Target, Modifier of suppressor tRNAs (residues unprefixed): MYDVKRVIEICEEAYEKVEVVDMGNYTKIKTFYTKVCFFDEPCEMVCEYIVGVMESGIVVTRFKDKRMMVFKTIEEFSYWVGA

Starting antibody Fv (heavy chain H:, light chain L:, each numbered sequentially): VH: EVQLQQSGAELVRAGSSVKMSCKASGYTFTDASMNWVKQRPGQGLEWIGYIFPFNDNIKYNEKFKGKTTLTVDKSSSTAYMQLRSLTSEDSAVYFCARLNIPTFIFGFDYWGQGTTLTVSS VL: DIQMTQTTSSLSASLGDRVTISCRASQDIEDWLNWYQQKPDGTVKLLIYYSTDLQSGVPSRFSGSGSGTDYSLTISNLEQEDIATYFCQQSDDVHRTFGGGTKLEIK

Folding the sequences together gives this model.
């Protein structure tokens, strides 16, 4: 059985900062990181996700893109985040 | 097709308790929270709380925390709300409404028909 | 608690009109704003979620707009079946709150 706490820990390990709002059956997660943009300048990136952990798996949508991803295991989620 | 079928109207005495039901069908019961909403005559809607059948997580609006108990029966896909120590202020229509994760709508996308509770002296 | 205000409690309009119903939040709710329709028989359905997204099966004459604290529901080409009370609701916080409702009548 998957735990939202473990999902949050994986995000905290992968991103410079995360902000989390627990909505009960889903969790709002903002991730913050820096990447190199055009002209070799650093850019601060904010990505917002909605994460649900349920019997069918870990369901993730990237906010505003409405792209849904379903991970059957926490290991699949961890790999996806690290890639 | 998703349906939320609520139990019938109740007429009860002040000081007693009532337990009403919301039977869900057409979706995976454990993938959605079941929310309860109160509507008094001529008034707006007031959120009571939710229960998430996946892990039995419950959250109450503080106004209802001493008044209300939310439970589920996963085997029958049924949510229950018990109201205790009834007064005339509890006379209202009560709705169940789902919030389903796989649809990513993040609103109450399906509502029951409502259960009318009348509390008499 | 995040308070939601619909200052117009009742509104009359003619068939074919364009109607706008307003909703204000006590703080920035980051577009986490839903609209519901309650028909005279008491049945409730979701119209708009996340401020602008149209629920499946809802006619395209319904649209949502706004940001921050100020949001609107617009009904273009008003039809008889649109007689209802309209509620906004925020889902920025786990403690969901509703506006007081706007009753729409056709004159």
């Amino acid at each position: 059985m998957y735990d939202v706490k473990r999902v949050i820990e994986i995000c905290e390990e992968a991103y410079e900062k995360v902000e989390v709002v627990d909505m009960g059956n889903y969790t709002k997660i903002k991730t913050f990181y820096t990447k190199v943009c055009f002209f070799d300048e650093p850019c601060e990136m904010v990505c917002e996700y909605i994460v649900g952990v349920m019997e069918s798996g870990i369901v993730v949508t990237r906010f505003k893109d409405k792209r849904m991803m379903v991970f059957k295991t926490i290991e699949e989620f961890s790999y996806w985040v690290g890639a | 097709e998703v349906q939320l079928q609520q139990s019938g109207a109740e007429l009860v005495r002040a000081g007693s308790s009532v337990k009403m039901s919301c039977k869900a069908s057409g979706y995976t019961f454990t993938d959605a929270s079941m929310n309860w909403v109160k509507q008094r005559p001529g008034q707006g809607l007031e959120w009571i709380g939710y229960i998430f059948p996946f892990n039995d997580n419950i959250k109450y609006n503080e106004k209802f925390k001493g008044k209300t108990t939310l439970t589920v029966d996963k085997s029958s896909s049924t949510a229950y709300m018990q109201l205790r120590s009834l007064t005339s202020e509890d006379s209202a229509v009560y709705f169940c409404a789902r919030l389903n994760i796989p649809t990513f709508i993040f609103g109450f996308d399906y509502w029951g028909q409502g259960t009318t509770l009348t509390v008499s002296s | 608690d995040i308070q939601m205000t619909q200052t117009t409690s009742s509104l009359s309009a003619s068939l074919g009109d364009r109607v706008t119903i307003s909703c204000r939040a006590s703080q920035d709710i980051e577009d986490w704003l839903n609209w519901y329709q309650q028909k005279p028989d008491g049945t409730v359905k979701l119209l708009i979620y996340y401020s602008t997204d149209l629920q499946s099966g809802v006619p395209s004459r319904f649209s949502g707009s706004g940001s921050g604290t100020d949001y609107s529901l617009t009904i273009s080409n008003l039809e008889q079946e649109d007689i209802a009370t309209y509620f906004c609701q925020q889902s920025d916080d786990v403690h969901r709150t509703f506006g007081g409702g706007t009753k729409l009548e056709i004159k």

All structures and binding effects here are computed predictions, not measurements.

## Trial 1

H:Phe52→Tyr/L:Val94→Ala changes residues resting against Asn25 and Met23, respectively. In the model, the pair makes the binder stickier and becomes the working design. Both contacts survive, L:Arg96 gains a hydrogen bond to the Met23 backbone, and H:Ile101 leaves Met54. The added bond may help, but neither change can be credited alone.

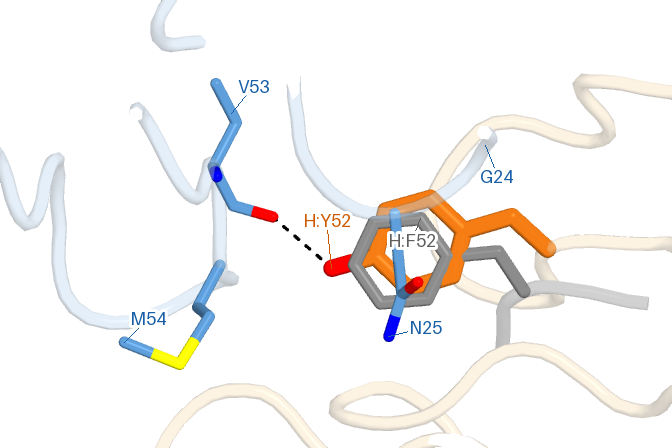
H:Phe52→Tyr (old side chain gray, new orange) beside target residues Gly24, Asn25, Val53 and Met54 (blue). These views use one predicted model apiece and draw its polar contacts as dashes; the text follows the consensus of the predictions, so the two can differ.

## Trial 2

H:Tyr52→Asn/H:Phe104→Pro replaces a ring against Asn25 and another against Thr61 and Met68. The pair is predicted to weaken binding greatly and is dropped. No reliable pose emerges, so the cause is uncertain: both positions lose aromatic surface, and proline may also distort CDR-H3.

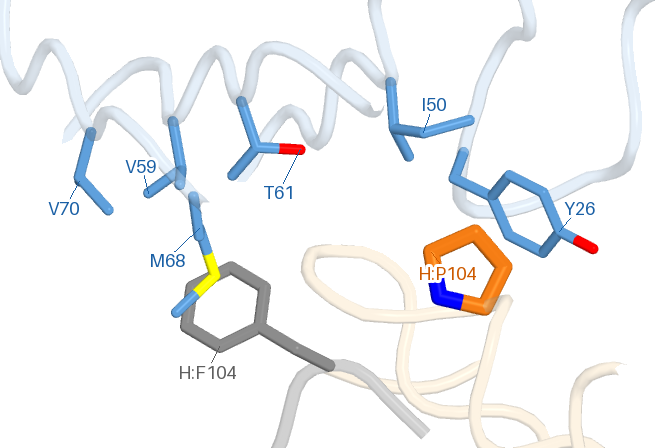
H:Phe104→Pro, overlaid on the earlier pose, near Val59, Thr61 and Met68.

## Trial 3

H:Ser33→Leu/H:Phe54→Tyr alters a serine hydrogen-bonded to Asn25 and a ring touching Met1, Val53, Met54 and Glu55. With these changes, the binder's predicted hold stays about the same, so the working design stands. Leucine trades the hydrogen bond for packing against Gly24 and Asn25, while tyrosine reaches only Met1. The new packing may offset the losses.

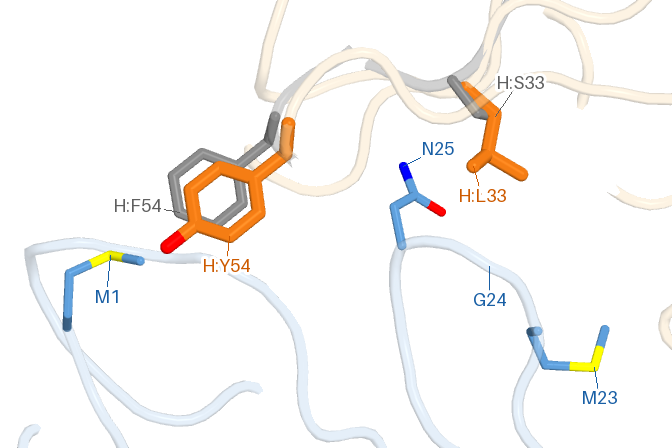
H:Ser33→Leu/H:Phe54→Tyr near Met1, Gly24 and Asn25, with the old binder overlaid on the new pose.

## Trial 4

H:Phe54→Asn/L:Thr52→Ala changes that same ring and a threonine with no lasting target contact. The expected effect is neither stronger nor weaker binding, and neither change is kept. Neither new residue engages the target, and H:Ile101 replaces H:Asp31 against Met54. The phenylalanine appears dispensable despite its broad contact.

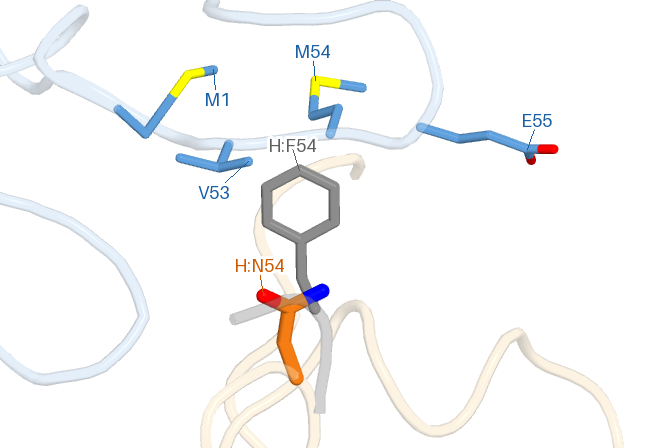
H:Phe54→Asn near Met1, Val53, Met54 and Glu55.

## Trial 5

H:Ile101→Pro/H:Phe104→Asn replaces side chains lying against Asn25 and Tyr26, and against Thr61 and Met68. The pair is predicted to be neutral for binding and is set aside. Both new residues only graze the target, but their neighbours may compensate: H:Leu99 and H:Asn100 add contacts with Asn25, and H:Pro102 meets Gly52.

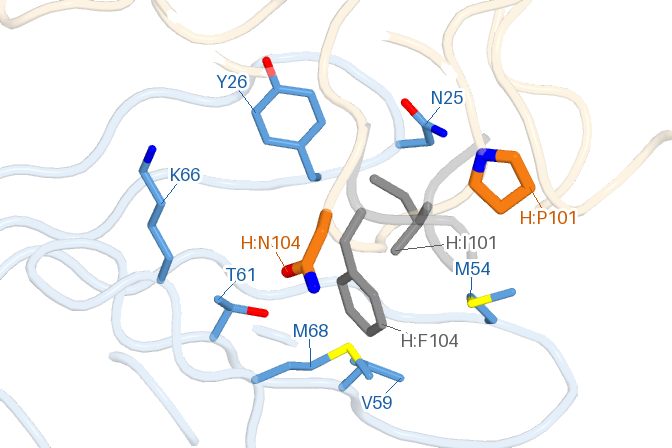
H:Ile101→Pro/H:Phe104→Asn near Asn25, Tyr26, Met54, Thr61 and Met68.

## Trial 6

H:Phe54→Trp/L:Tyr50→Trp enlarges the ring on Met1 and Val53 through Glu55, and another on Phe63 and Lys66. The prediction flags little change in affinity, so the working design stays. H:Trp54 loses Val53, L:Trp50 touches Ile50, Phe63 and Lys64, and L:Asp31 pairs with Lys64, while L:Ala94 leaves Met23. The extra bulk seems only to redistribute contacts.

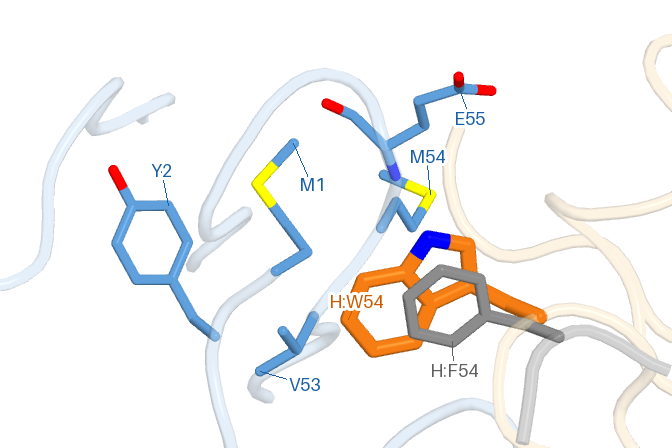
H:Phe54→Trp near Met1, Val53, Met54 and Glu55.

## Trial 7

H:Tyr50→Lys/H:Leu99→Tyr changes a ring that covers Met23 and Gly24 and bonds to the Gly24 backbone, and a leucine against Tyr26 whose backbone bonds to Asn25. In the model, the binder becomes less sticky, and the pair is dropped. Lysine hydrogen-bonds to the Met23 backbone and Asn25, and tyrosine adds a bond to Tyr26. However, H:Phe104 leaves Thr61 and Met68, and H:Asp31 leaves Met54. The new polar contacts may not repay this lost packing and the cost of taking lysine out of water.

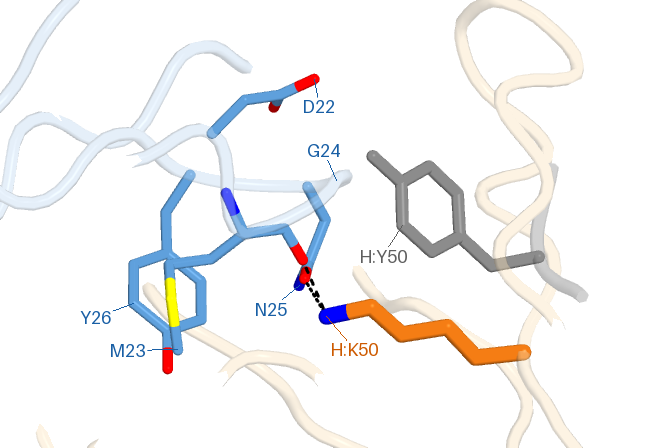
H:Tyr50→Lys near Met23, Gly24, Asn25 and Tyr26.

## Trial 8

H:Phe106→Leu/L:Ser91→Glu changes a ring against Tyr26 and Ile50, and a serine whose backbone bonds to Lys28. The pair is predicted to strengthen binding and joins the working design. Those contacts persist, while glutamate reaches Met23 and hydrogen-bonds to Tyr26, and H:Ile101 regains Met54. Plausibly the longer side chain supplies an acceptor for the Tyr26 hydroxyl, with leucine sufficient for the nonpolar packing.

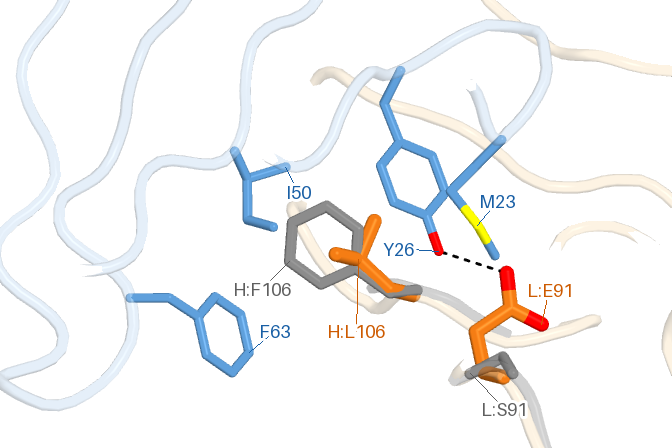
H:Phe106→Leu/L:Ser91→Glu near Met23, Tyr26, Ile50 and Phe63.

## Trial 9

H:Phe54→Ser/H:Ile101→Leu alters the ring on Val53, Met54 and Glu55, and an isoleucine touching Asn25, Tyr26 and Met54. With both present, the predicted hold is largely unchanged, and the pair is not kept. Serine just brushes Met1, leucine contacts Tyr26, Gly52 and Met54, and H:Tyr52 and H:Asn57 engage Gly24. These gains may balance the missing ring.

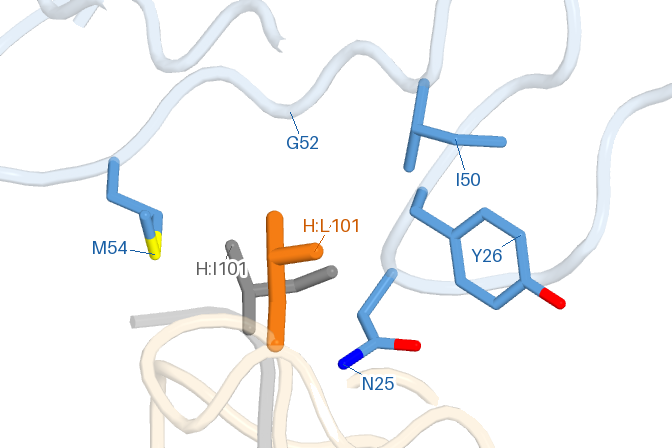
H:Ile101→Leu near Asn25, Tyr26, Gly52 and Met54.

## Trial 10

H:Ser33→Arg/H:Tyr52→Lys replaces two residues against Asn25, the tyrosine also bonding to the Val53 backbone. The expected effect is much weaker binding, so the working design stands. The complex cannot be modelled with confidence. Two long, positive side chains may crowd the uncharged Gly24–Asn25 turn.

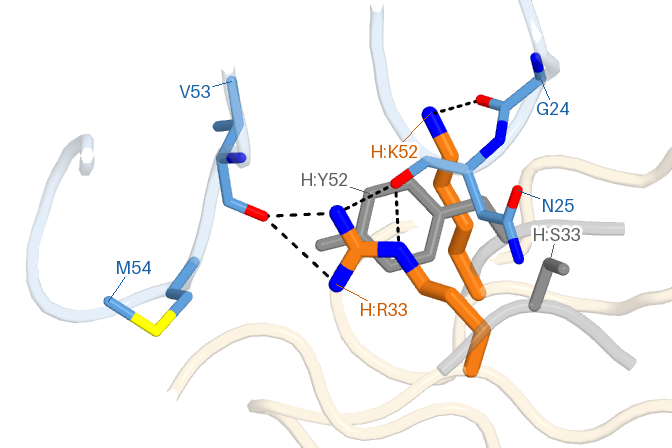
H:Ser33→Arg/H:Tyr52→Lys near Gly24, Asn25, Val53 and Met54.

## Trial 11

H:Phe54→Tyr/H:Ile101→Leu revisits the ring on Val53 through Glu55 and the isoleucine on Asn25, Tyr26 and Met54. The pair is a predicted improvement for binding and is carried forward. Tyrosine keeps the ring's contacts, adds Met1 and hydrogen-bonds to the Tyr2 backbone. Leucine meets Asn25 and Gly52, and the Gly24 contacts of trial 9 recur.

That trial differs only at H:54, so tyrosine outperforms serine here, probably by combining packing with a hydrogen bond. Context appears to matter, since the same tyrosine makes no such bond in trial 3.

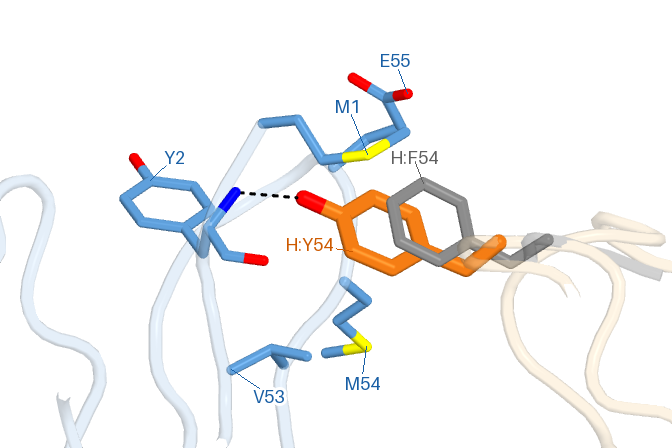
H:Phe54→Tyr near Met1, Tyr2, Val53, Met54 and Glu55.

## Trial 12

H:Thr30→Ser/H:Leu101→Phe changes a threonine skimming Glu55 and the leucine against Asn25 and Gly52. The prediction flags no real shift in affinity, and neither change is retained. Serine still skims Glu55. Phenylalanine spreads across Tyr26, Ile50 through Gly52, Met54 and Val59, but H:Leu106 loses Ile50, suggesting that the two compete for one surface.

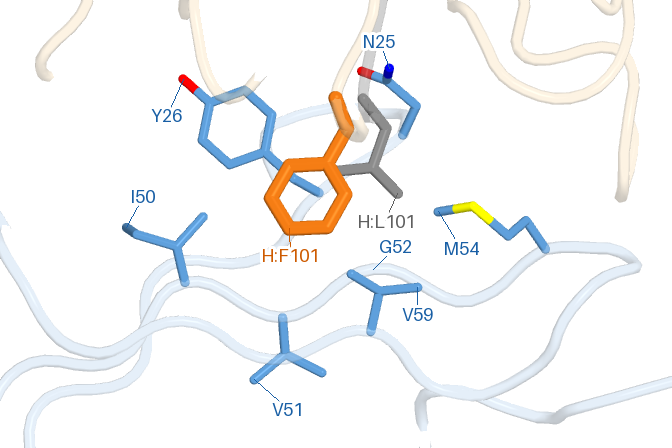
H:Leu101→Phe near Tyr26, Ile50, Gly52, Met54 and Val59.

## Trial 13

H:Tyr50→Thr/L:Tyr50→Glu replaces the ring covering Met23 and bonded to the Gly24 backbone, and the ring against Phe63. In the model, the binder becomes stickier, and this is the new working design. Threonine makes only light contact, but H:Lys59 forms a salt bridge with Asp22 and H:Phe104 reaches Val60. Glutamate keeps Phe63, lies against Lys64 and bonds to its backbone. An acid plausibly suits this lysine-bearing loop, though the two changes are not tested separately.

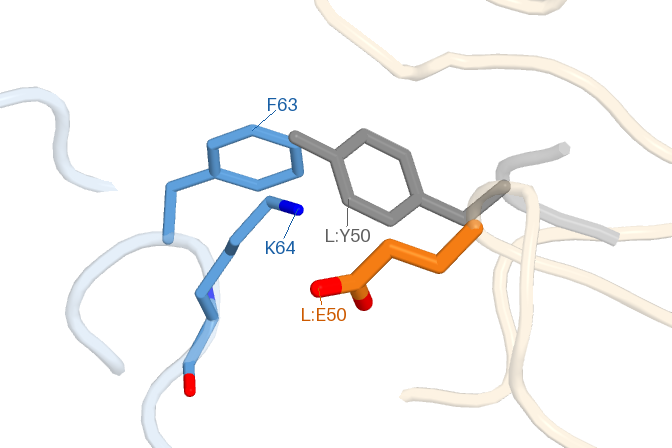
L:Tyr50→Glu beside Phe63 and Lys64.

## Trial 14

H:Ala32→Gln/L:Glu91→Ala changes an alanine grazing Asn25 and the glutamate that touches Met23 and bonds to Tyr26. The pair is predicted to weaken binding and is dropped. Glutamine still only grazes Asn25, L:Ala91 keeps just the backbone bond to Lys28, and L:Glu50 loses its bond to Lys64. Removing the glutamate side chain is the likelier cause, consistent with trial 8.

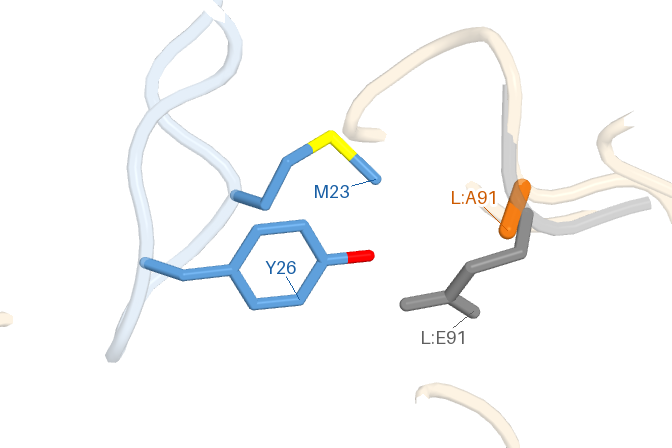
L:Glu91→Ala near Met23 and Tyr26.

## Trial 15

H:Tyr52→Gln/L:Glu30→Lys alters the ring that lies on Gly24 and Asn25 and bonds to the Val53 backbone, and an acid paired with Lys30 but close to Glu48. With these changes, the predicted hold loosens sharply, so the working design stays. Glutamine bonds to the Asn25 backbone but misses Gly24 and Val53, and L:Lys30 finds no stable partner. CDR-H2 also loses contacts with Tyr2 and Asp22. Both the missing ring and the broken salt bridge may contribute.

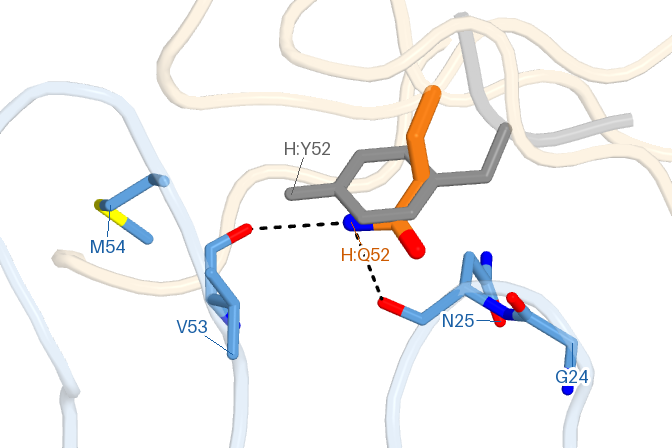
H:Tyr52→Gln near Gly24, Asn25, Val53 and Met54.

## Trial 16

H:Asn55→Ile/L:Arg96→Trp replaces an asparagine brushing Met1 and Val53, and the arginine that touches Met23 and bonds to its backbone. Binding is expected to become far weaker, and the pair is discarded. Isoleucine rests against Met1, while tryptophan touches Met23 without the bond. Despite some new contacts elsewhere, H:Tyr54 loses its bond to Tyr2, and H:Phe104 leaves Ile50 and Val59. Nonpolar bulk seems a poor substitute for these interactions.

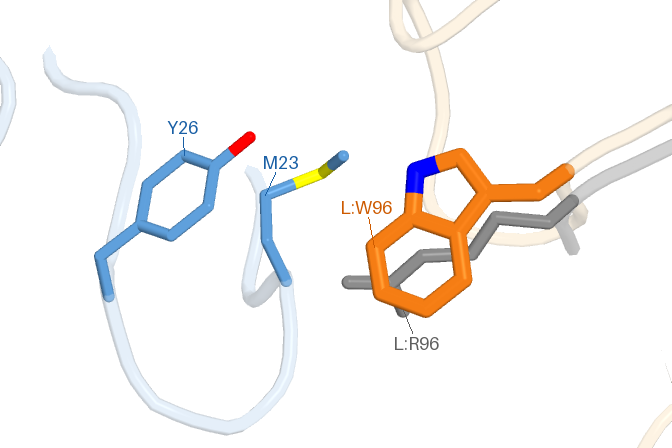
L:Arg96→Trp near Met23 and Tyr26.

## Trial 17

H:Asp31→Asn/H:Tyr54→Gly changes an aspartate against Met54 and the tyrosine that spans Met1 and Val53 through Glu55 and bonds to Tyr2. The pair is a predicted setback for binding and is not kept. Asparagine retains Met54, but glycine loses all the tyrosine's contacts, probably the main cost. L:Trp32 also leaves Tyr26, and L:Glu50 loses its bond to Lys64.

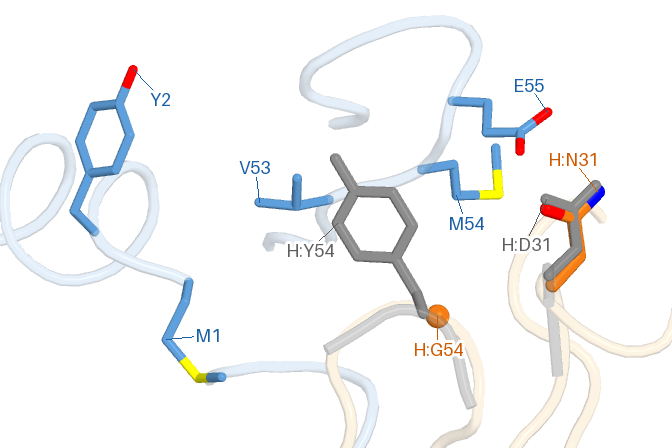
H:Asp31→Asn/H:Tyr54→Gly near Met1, Tyr2, Val53, Met54 and Glu55.

## What the predictions favor

The best design comes from trial 13 and carries the changes of trials 1, 8, 11 and 13. It has a confidently modelled interface and is predicted to bind far better than the start.

Final sequence: VH: EVQLQQSGAELVRAGSSVKMSCKASGYTFTDASMNWVKQRPGQGLEWIGTIYPYNDNIKYNEKFKGKTTLTVDKSSSTAYMQLRSLTSEDSAVYFCARLNLPTFILGFDYWGQGTTLTVSS VL: DIQMTQTTSSLSASLGDRVTISCRASQDIEDWLNWYQQKPDGTVKLLIYESTDLQSGVPSRFSGSGSGTDYSLTISNLEQEDIATYFCQQEDDAHRTFGGGTKLEIK

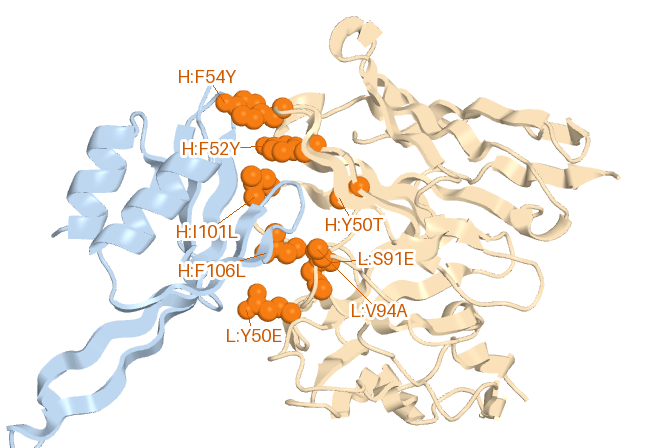
The final complex, with the target pale blue, the binder pale orange and side chains that differ from the start as orange spheres.

The predictions favor hydrogen-bonding side chains around the target's Asp22–Tyr26 stretch: tyrosine at H:52, glutamate at L:91 and arginine at L:96. Small residues suffice at H:50 and L:94, and H:Lys59 supplies a positive partner for Asp22. At H:54, tyrosine is preferred when it can reach the Tyr2 backbone.

The strand surface around Ile50, Met54 and Val59 takes nonpolar side chains, here H:Leu101, H:Phe104 and H:Leu106, with L:Trp32 extending the cover to Phe63. Larger rings at H:101 or H:106 show no evident advantage. The target's Lys28, Lys30, Lys64 and Lys66 are met by acids at L:92, L:30, L:31 and L:53, respectively, with L:Glu50 alongside Lys64.

Changes come in pairs throughout, so individual blame remains an inference. The predictions argue most consistently against removing the H:52 ring, since every variant lacking it fares far worse. They also discourage added positive charge beside Asn25, charge reversal at L:30, proline at H:104, and giving up the hydrogen bonds of H:Tyr54, L:Glu91 or L:Arg96.